Side-chain replacements in a minibinder against a single-stranded DNA-binding protein

The starting design was a 63-residue minibinder with three helices, set against the loop and strand surface of a single-stranded DNA-binding protein from a marine sediment metagenome. Every complex described here was modeled, and every binding outcome is a prediction rather than a measurement.

Target sequence: MPIYLNNVTIGGYLVKDPDGSPTKNGLPRAKFIVAVNNPAKKKPDYIRCVAWGERAGQIARYAEKGQGIIVVGELTTTTWPDKHGMNHTTTEIVVEKFNLVGDRPTRVKPGEASVLRPTPPITAE

Starting binder sequence: DLYDRGVAAFDRKMESPDPRGRRIKAAYRRFVHINPNDEDSPDAKELARLFRAFMADFERENQ

In silico complex, binder last:
Amino acid sequence: MPIYLNNVTIGGYLVKDPDGSPTKNGLPRAKFIVAVNNPAKKKPDYIRCVAWGERAGQIARYAEKGQGIIVVGELTTTTWPDKHGMNHTTTEIVVEKFNLVGDRPTRVKPGEASVLRPTPPITAE
Amino acid sequence: DLYDRGVAAFDRKMESPDPRGRRIKAAYRRFVHINPNDEDSPDAKELARLFRAFMADFERENQ
Repeated sequence: MPIYLNNVTIGGYLVKDPDGSPTKNGLPRAKFIVAVNNPAKKKPDYIRCVAWGERAGQIARYAEKGQGIIVVGELTTTTWPDKHGMNHTTTEIVVEKFNLVGDRPTRVKPGEASVLRPTPPITAE
Repeated sequence: DLYDRGVAAFDRKMESPDPRGRRIKAAYRRFVHINPNDEDSPDAKELARLFRAFMADFERENQ
């Protein structure tokens, strides 16, 4: 009986604003990195994530640098040759579900307000 | 807004048991789980074709 189980759950903070650029063929995509803190280490583990379709749009619109996030998905590895014919392997989480969590220092957007607790406004020059 | 609704509908269509939904889901799984970084692959092109066709139908039907 073949065994297949591929489910990963992580929680952490966005390193940068998500890259919400679609593929060259127009498929909705969001790429982002989650910093997962391990108290036994001096640096976080940086976990690459990719979301497609509706989730990509939601992440690109509502998630930002410093946002807390929980990601549930599948690990995937892909291998591709570089210009010298050498194979490289990339590991990412393909997002199936996500939750934005915790207090949000810059969540408020025009026409929206956080209901959890207010964040100080950042005045633009 | 219509675009965002269309994208959500495309995602829901993947879970439909009809032949179009099953084709979309199969193309999605091949592309995103095999080589999502090769945007020129046949899998990428097929999924994009299905997406564009669905979006065109959706926008026409919701105008």

The binder's first helix lay across target P28, G53 and E54, with binder D4 forming a salt bridge to target R61. Its second helix set Y28, F31 and V32 against target W52. The following loop reached target K24, K31 and T78, while L47, A48 and F51 in the third helix gathered around target L27. Each mutant was built on, and compared with, the current lead, meaning the best design up to that point. All replacements refer to the binder.

The first mutant combined D11K and E39Q. D11 had hydrogen-bonded to the backbone of target E54, close to that residue's own negative charge. E39 had contacted target T23, K24 and N25 and formed a salt bridge with target R29. The pair was predicted to be severely damaging, and the binder no longer had a reliable placement. Lysine might have complemented E54, but it cannot accept a hydrogen bond as aspartate does, and glutamine lacks the charge for a salt bridge. Either replacement could have been responsible.

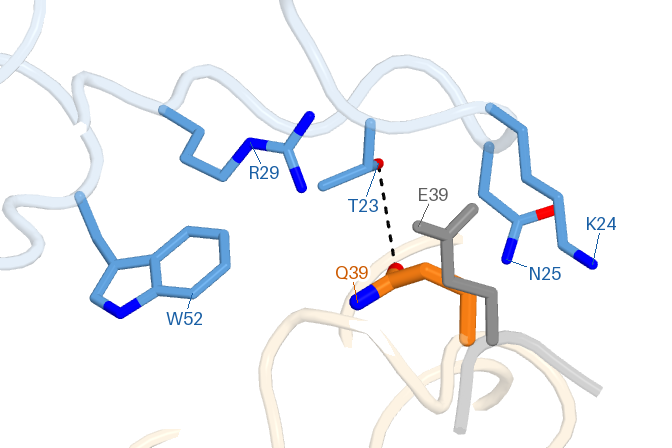
E39Q is shown with target T23, K24, N25 and R29, with the old side chain in gray, the new one in orange and target residues in blue. Here and below, any dashes link polar atoms that lie close in one sampled model; the description keeps to bonds found in a majority of the models.

Next came P36L with A44N. P36, in the loop, had rested against target W52 and T78, and A44, in the third helix, had only grazed target N25 and L27. This mutant was computed to be strongly unfavorable. L36 reached further, to target V50 and V94, and N44 hydrogen-bonded to target N25, but binder V32 lost target W52 and binder D40 no longer nestled against target K24. The new contacts may have displaced better ones, though neither replacement was tested alone.

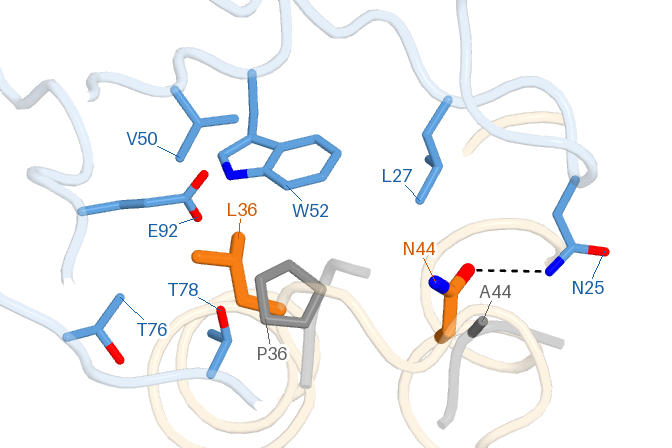
P36L and A44N are shown with target N25, L27, V50, W52 and T78.

E39D shortened the loop glutamate that had touched target T23, K24, N25 and R29. It was predicted to be tolerated, with little overall change, and was not kept. D39 retained the hydrogen bonds to target K24 and N25 while giving up T23 and the R29 salt bridge. Elsewhere, binder H33 gained a hydrogen bond to target T76, and binder D40 lost its close fit against target K24. The R29 salt bridge thus appeared dispensable.

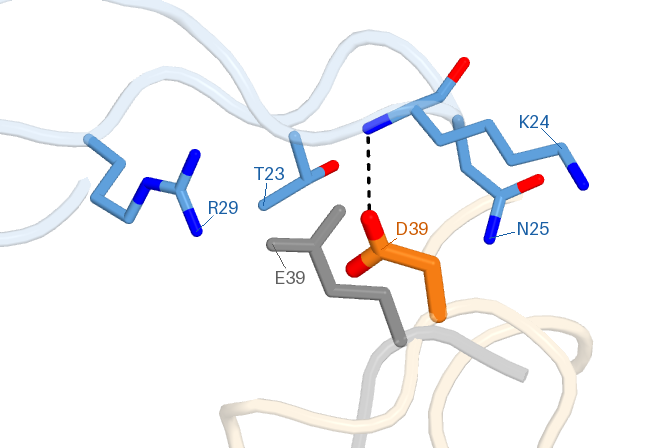
E39D is shown with target T23, K24, N25 and R29.

V7R and Y28M were tried together. V7, in the first helix, had sat against target P28, G53 and E54, and Y28, in the second, had leaned on target W52. The combination was computed to be highly unfavorable, leaving no trustworthy model of the complex. Arginine may have been too long for the space, or methionine a poor substitute for an aromatic ring beside tryptophan.

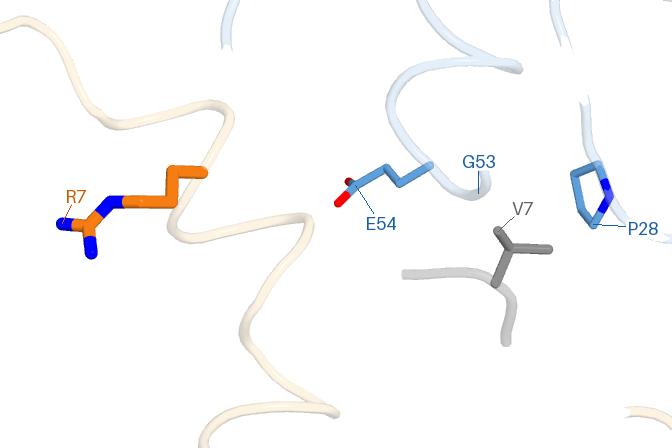
V7R, laid onto the earlier design's pose, is shown with target P28, G53 and E54.

V7S changed only the valine facing target P28, G53 and E54. The prediction was that this was very damaging, and again the binder's position was uncertain. Serine is smaller than valine and arginine larger, but both are polar, which suggests that this spot needed a compact nonpolar side chain.

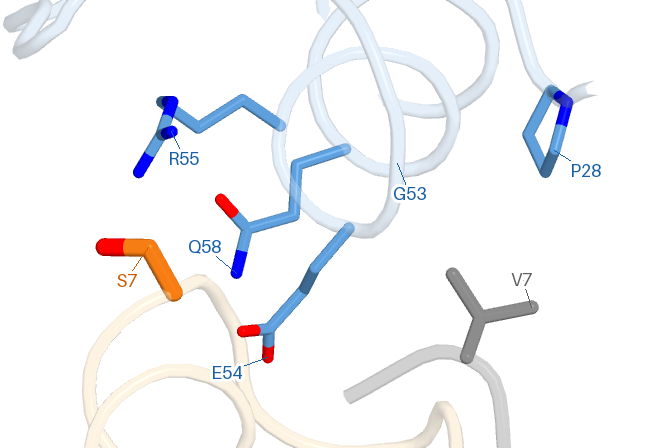
V7S, laid onto the earlier design's pose, is shown with target P28, G53 and E54.

N35T replaced a loop asparagine that had brushed target T78, T79 and W80. It was computed to be roughly neutral and was set aside. T35 kept only a faint contact with target T78, and binder N37 came away from target W80. This edge of the interface probably contributed little.

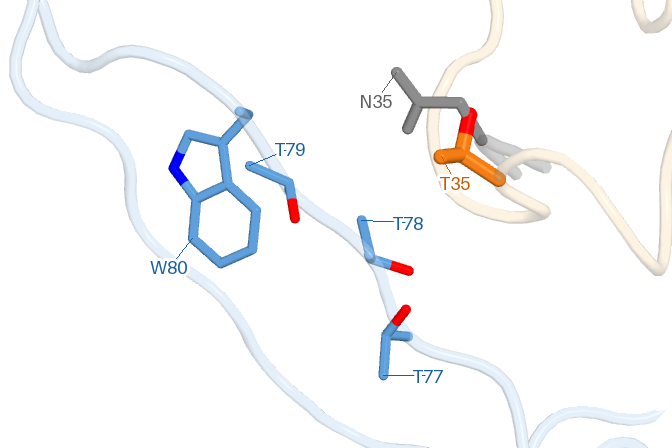
N35T is shown with target T78, T79 and W80.

E39D then returned alongside K45L. E39 had engaged target T23, K24, N25 and R29, whereas K45, in the third helix, had just skimmed target N25. This mutant was predicted to be advantageous and became the current lead, carrying both replacements forward. D39 held target K24 and N25 as before, and L45 remained only lightly in touch with N25. Binder N37, D40 and A48 lost their packing against target W80, K24 and L27, respectively.

Since E39D alone had been neutral, K45L seems to have made the difference, at least in this pairing. The contacts do not explain the gain, although leucine may have steadied the helix or removed a positive charge near the target's basic loop.

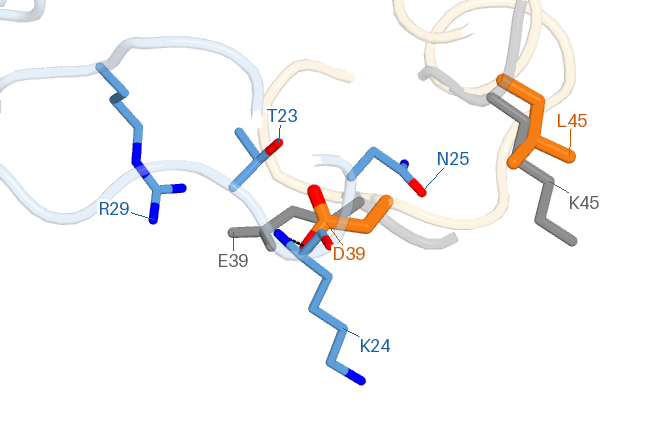
E39D and K45L are shown with target T23, K24, N25 and R29.

Another mutant paired R29E with R52L. In the current lead, binder R29 on the second helix had formed a salt bridge with target E74, while binder R52 on the third had made only glancing contact with target N25. Together the replacements were computed to be markedly unfavorable. E29 had no lasting partner on the target, L52 remained peripheral, and binder N37 gained a hydrogen bond to target T78. Putting a negative charge near E74 was a plausible cause, but R52L may have shared the cost.

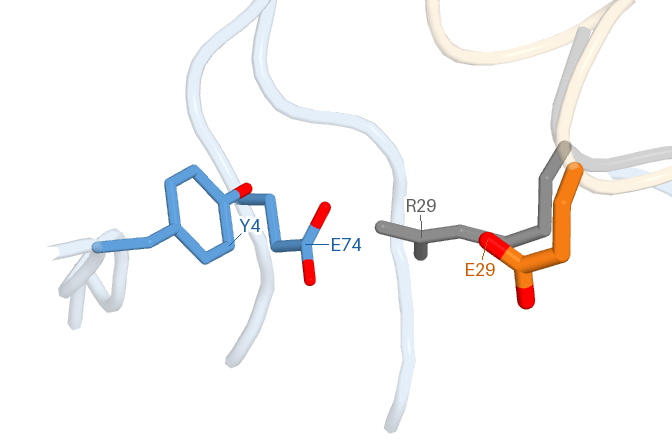
R29E is shown with target Y4 and E74.

V32N put an amide in place of the second-helix valine that had pressed against target W52. It was predicted to be heavily damaging. N32 hydrogen-bonded to target E74 instead, and binder R29 and H33 both lost their hold on that glutamate. Binder N35, P36 and N37 found new contacts with target T78, T76 and E92, respectively, which did not compensate. The asparagine appeared to abandon a useful hydrophobic contact and compete for a partner that was already well served.

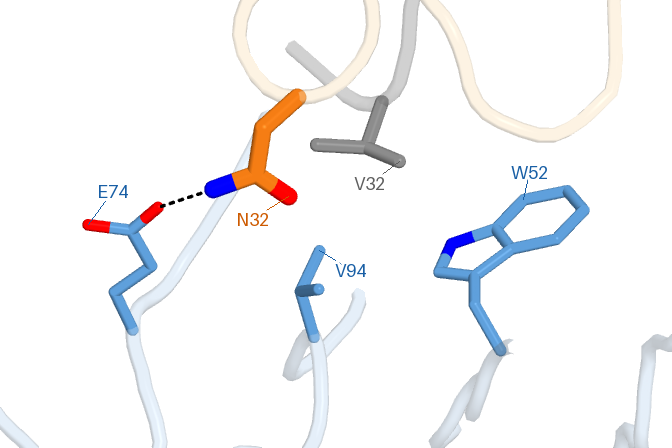
V32N is shown with target W52, E74 and V94.

A48S added a hydroxyl to a third-helix alanine lying against target N25. The replacement was predicted to be tolerated, without clear benefit, so the alanine stayed. S48 made the same contact, suggesting that either small side chain fitted there.

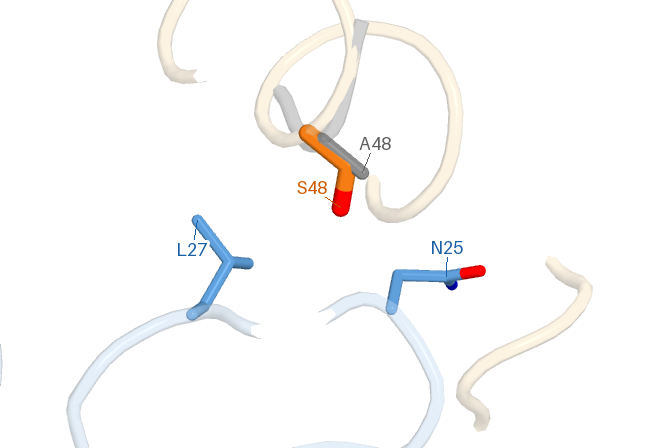
A48S is shown with target N25 and L27.

L47K altered the third-helix leucine that had rested on target L27. This was computed to be deeply unfavorable, and no dependable binding arrangement emerged. A charged side chain probably made a poor partner for the target's leucine.

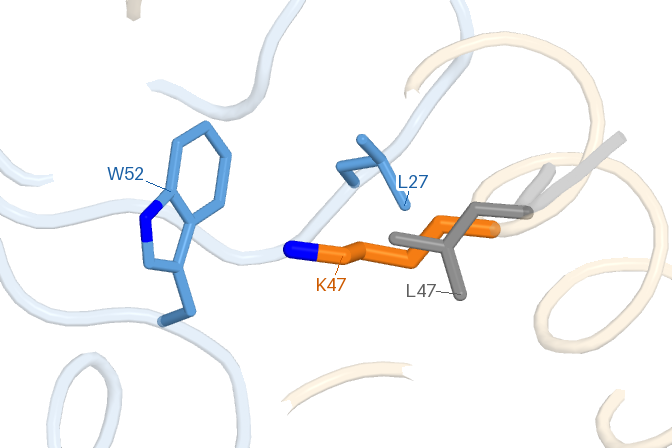
L47K is shown with target L27 and W52.

Y3R and A8G both fell in the first helix. Y3 had lightly touched target G26 and P28, and A8 had fitted against target E54. The mutant was predicted to be damaging. R3 made no persistent contact with the target, and G8 scarcely reached E54. Glycine removes a methyl group and tends to loosen helices, but its effect could not be separated from the loss of the tyrosine.

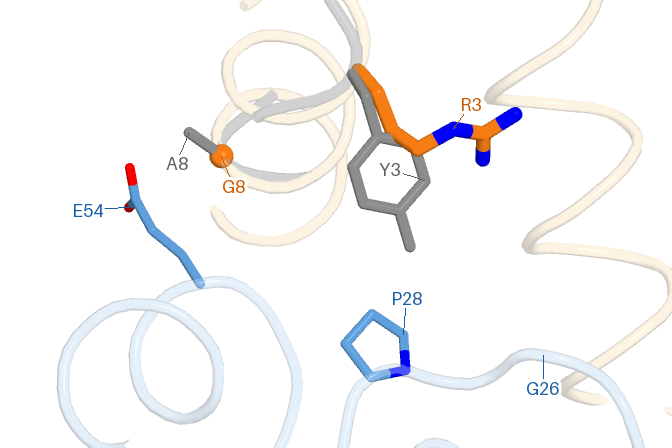
Y3R and A8G are shown with target G26, P28 and E54.

L47Y revisited the leucine lying against target L27. It was computed to be favorable and was carried forward in the current lead. Y47 maintained the contact with L27, and binder A48 regained its own. Taken with the lysine result, this suggests that the position needed a substantial nonpolar surface, which an aromatic ring supplied better than leucine.

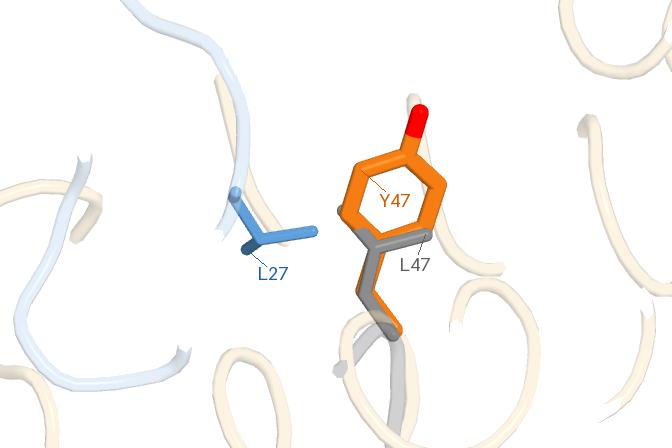
L47Y is shown with target L27.

R29V removed the binder arginine that had paired with target E74. The computed effect was unfavorable. V29 formed no stable contact with the target. With only one residue changed, this mutant supported the inference that the salt bridge mattered, in agreement with the earlier mutant containing R29E.

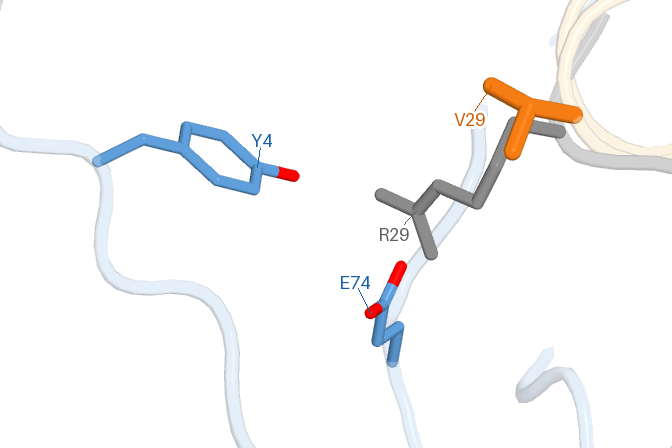
R29V is shown with target Y4 and E74.

D39H exchanged the loop aspartate that had hydrogen-bonded to target K24 and N25. This was predicted to be damaging. H39 lay against target T23 and K24 and kept its backbone hydrogen bond to N25, but the bond to the K24 backbone disappeared, and binder P36 lost target W52. Glutamate and aspartate had both made the K24 bond, so a carboxylate seemed better suited to this basic loop.

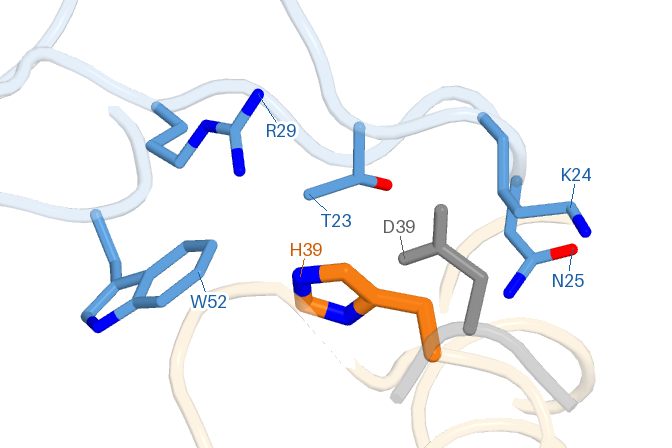
D39H is shown with target T23, K24, N25 and W52.

Y3N was combined with L45P. Both original residues had been marginal to the interface, Y3 near target G26 and P28, and L45 near target N25. The pair was computed to be strongly unfavorable, and the binder could not be placed with confidence. Proline probably disrupted the third helix, although the loss of Y3 may also have contributed.

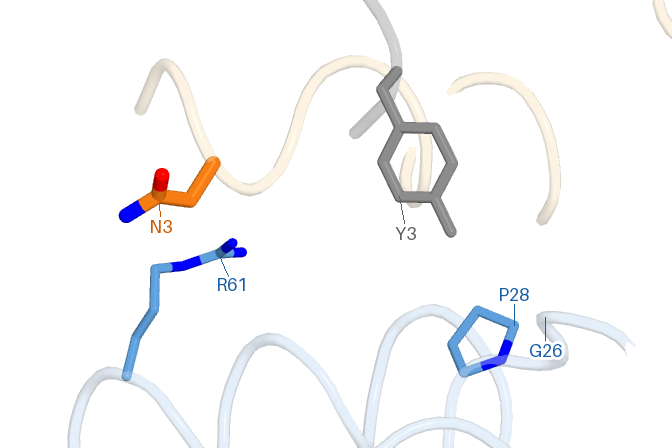
Y3N, laid onto the earlier design's pose, is shown with target G26, P28 and R61.

The best design overall carried E39D, K45L and L47Y. It was predicted to be far more advantageous than the starting design, and its interface was modeled with confidence.

Final binder sequence: DLYDRGVAAFDRKMESPDPRGRRIKAAYRRFVHINPNDDDSPDALEYARLFRAFMADFERENQ

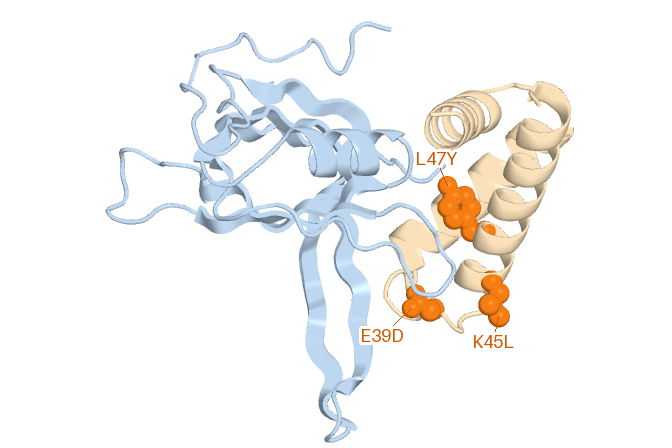
The whole final complex is shown with the target in pale blue, the binder in pale orange and the side chains that differ from the start as orange spheres.

For this target, the predictions favored nonpolar contacts bordered by well-placed charges. On the binder, that meant compact valines at position 7, against target P28 and G53, and at position 32, against target W52, with tyrosine at 47 against target L27. Arginine was preferred at 29 to pair with target E74, and either acidic residue at 39 to meet the K24 loop. Position 48 accepted alanine or serine, and leucine at 45 appeared helpful alongside D39. Binder Y28, F31, P36 and F51 also lined the interface around target W52 and L27, though none was tested alone.

The predictions argued against serine at 7, asparagine at 32, lysine at 47, histidine at 39 and loss of the positive charge at 29. Glycine and proline within helices were also suspect, although they appeared only in double mutants. New hydrogen bonds did not pay off when established contacts were lost along the way.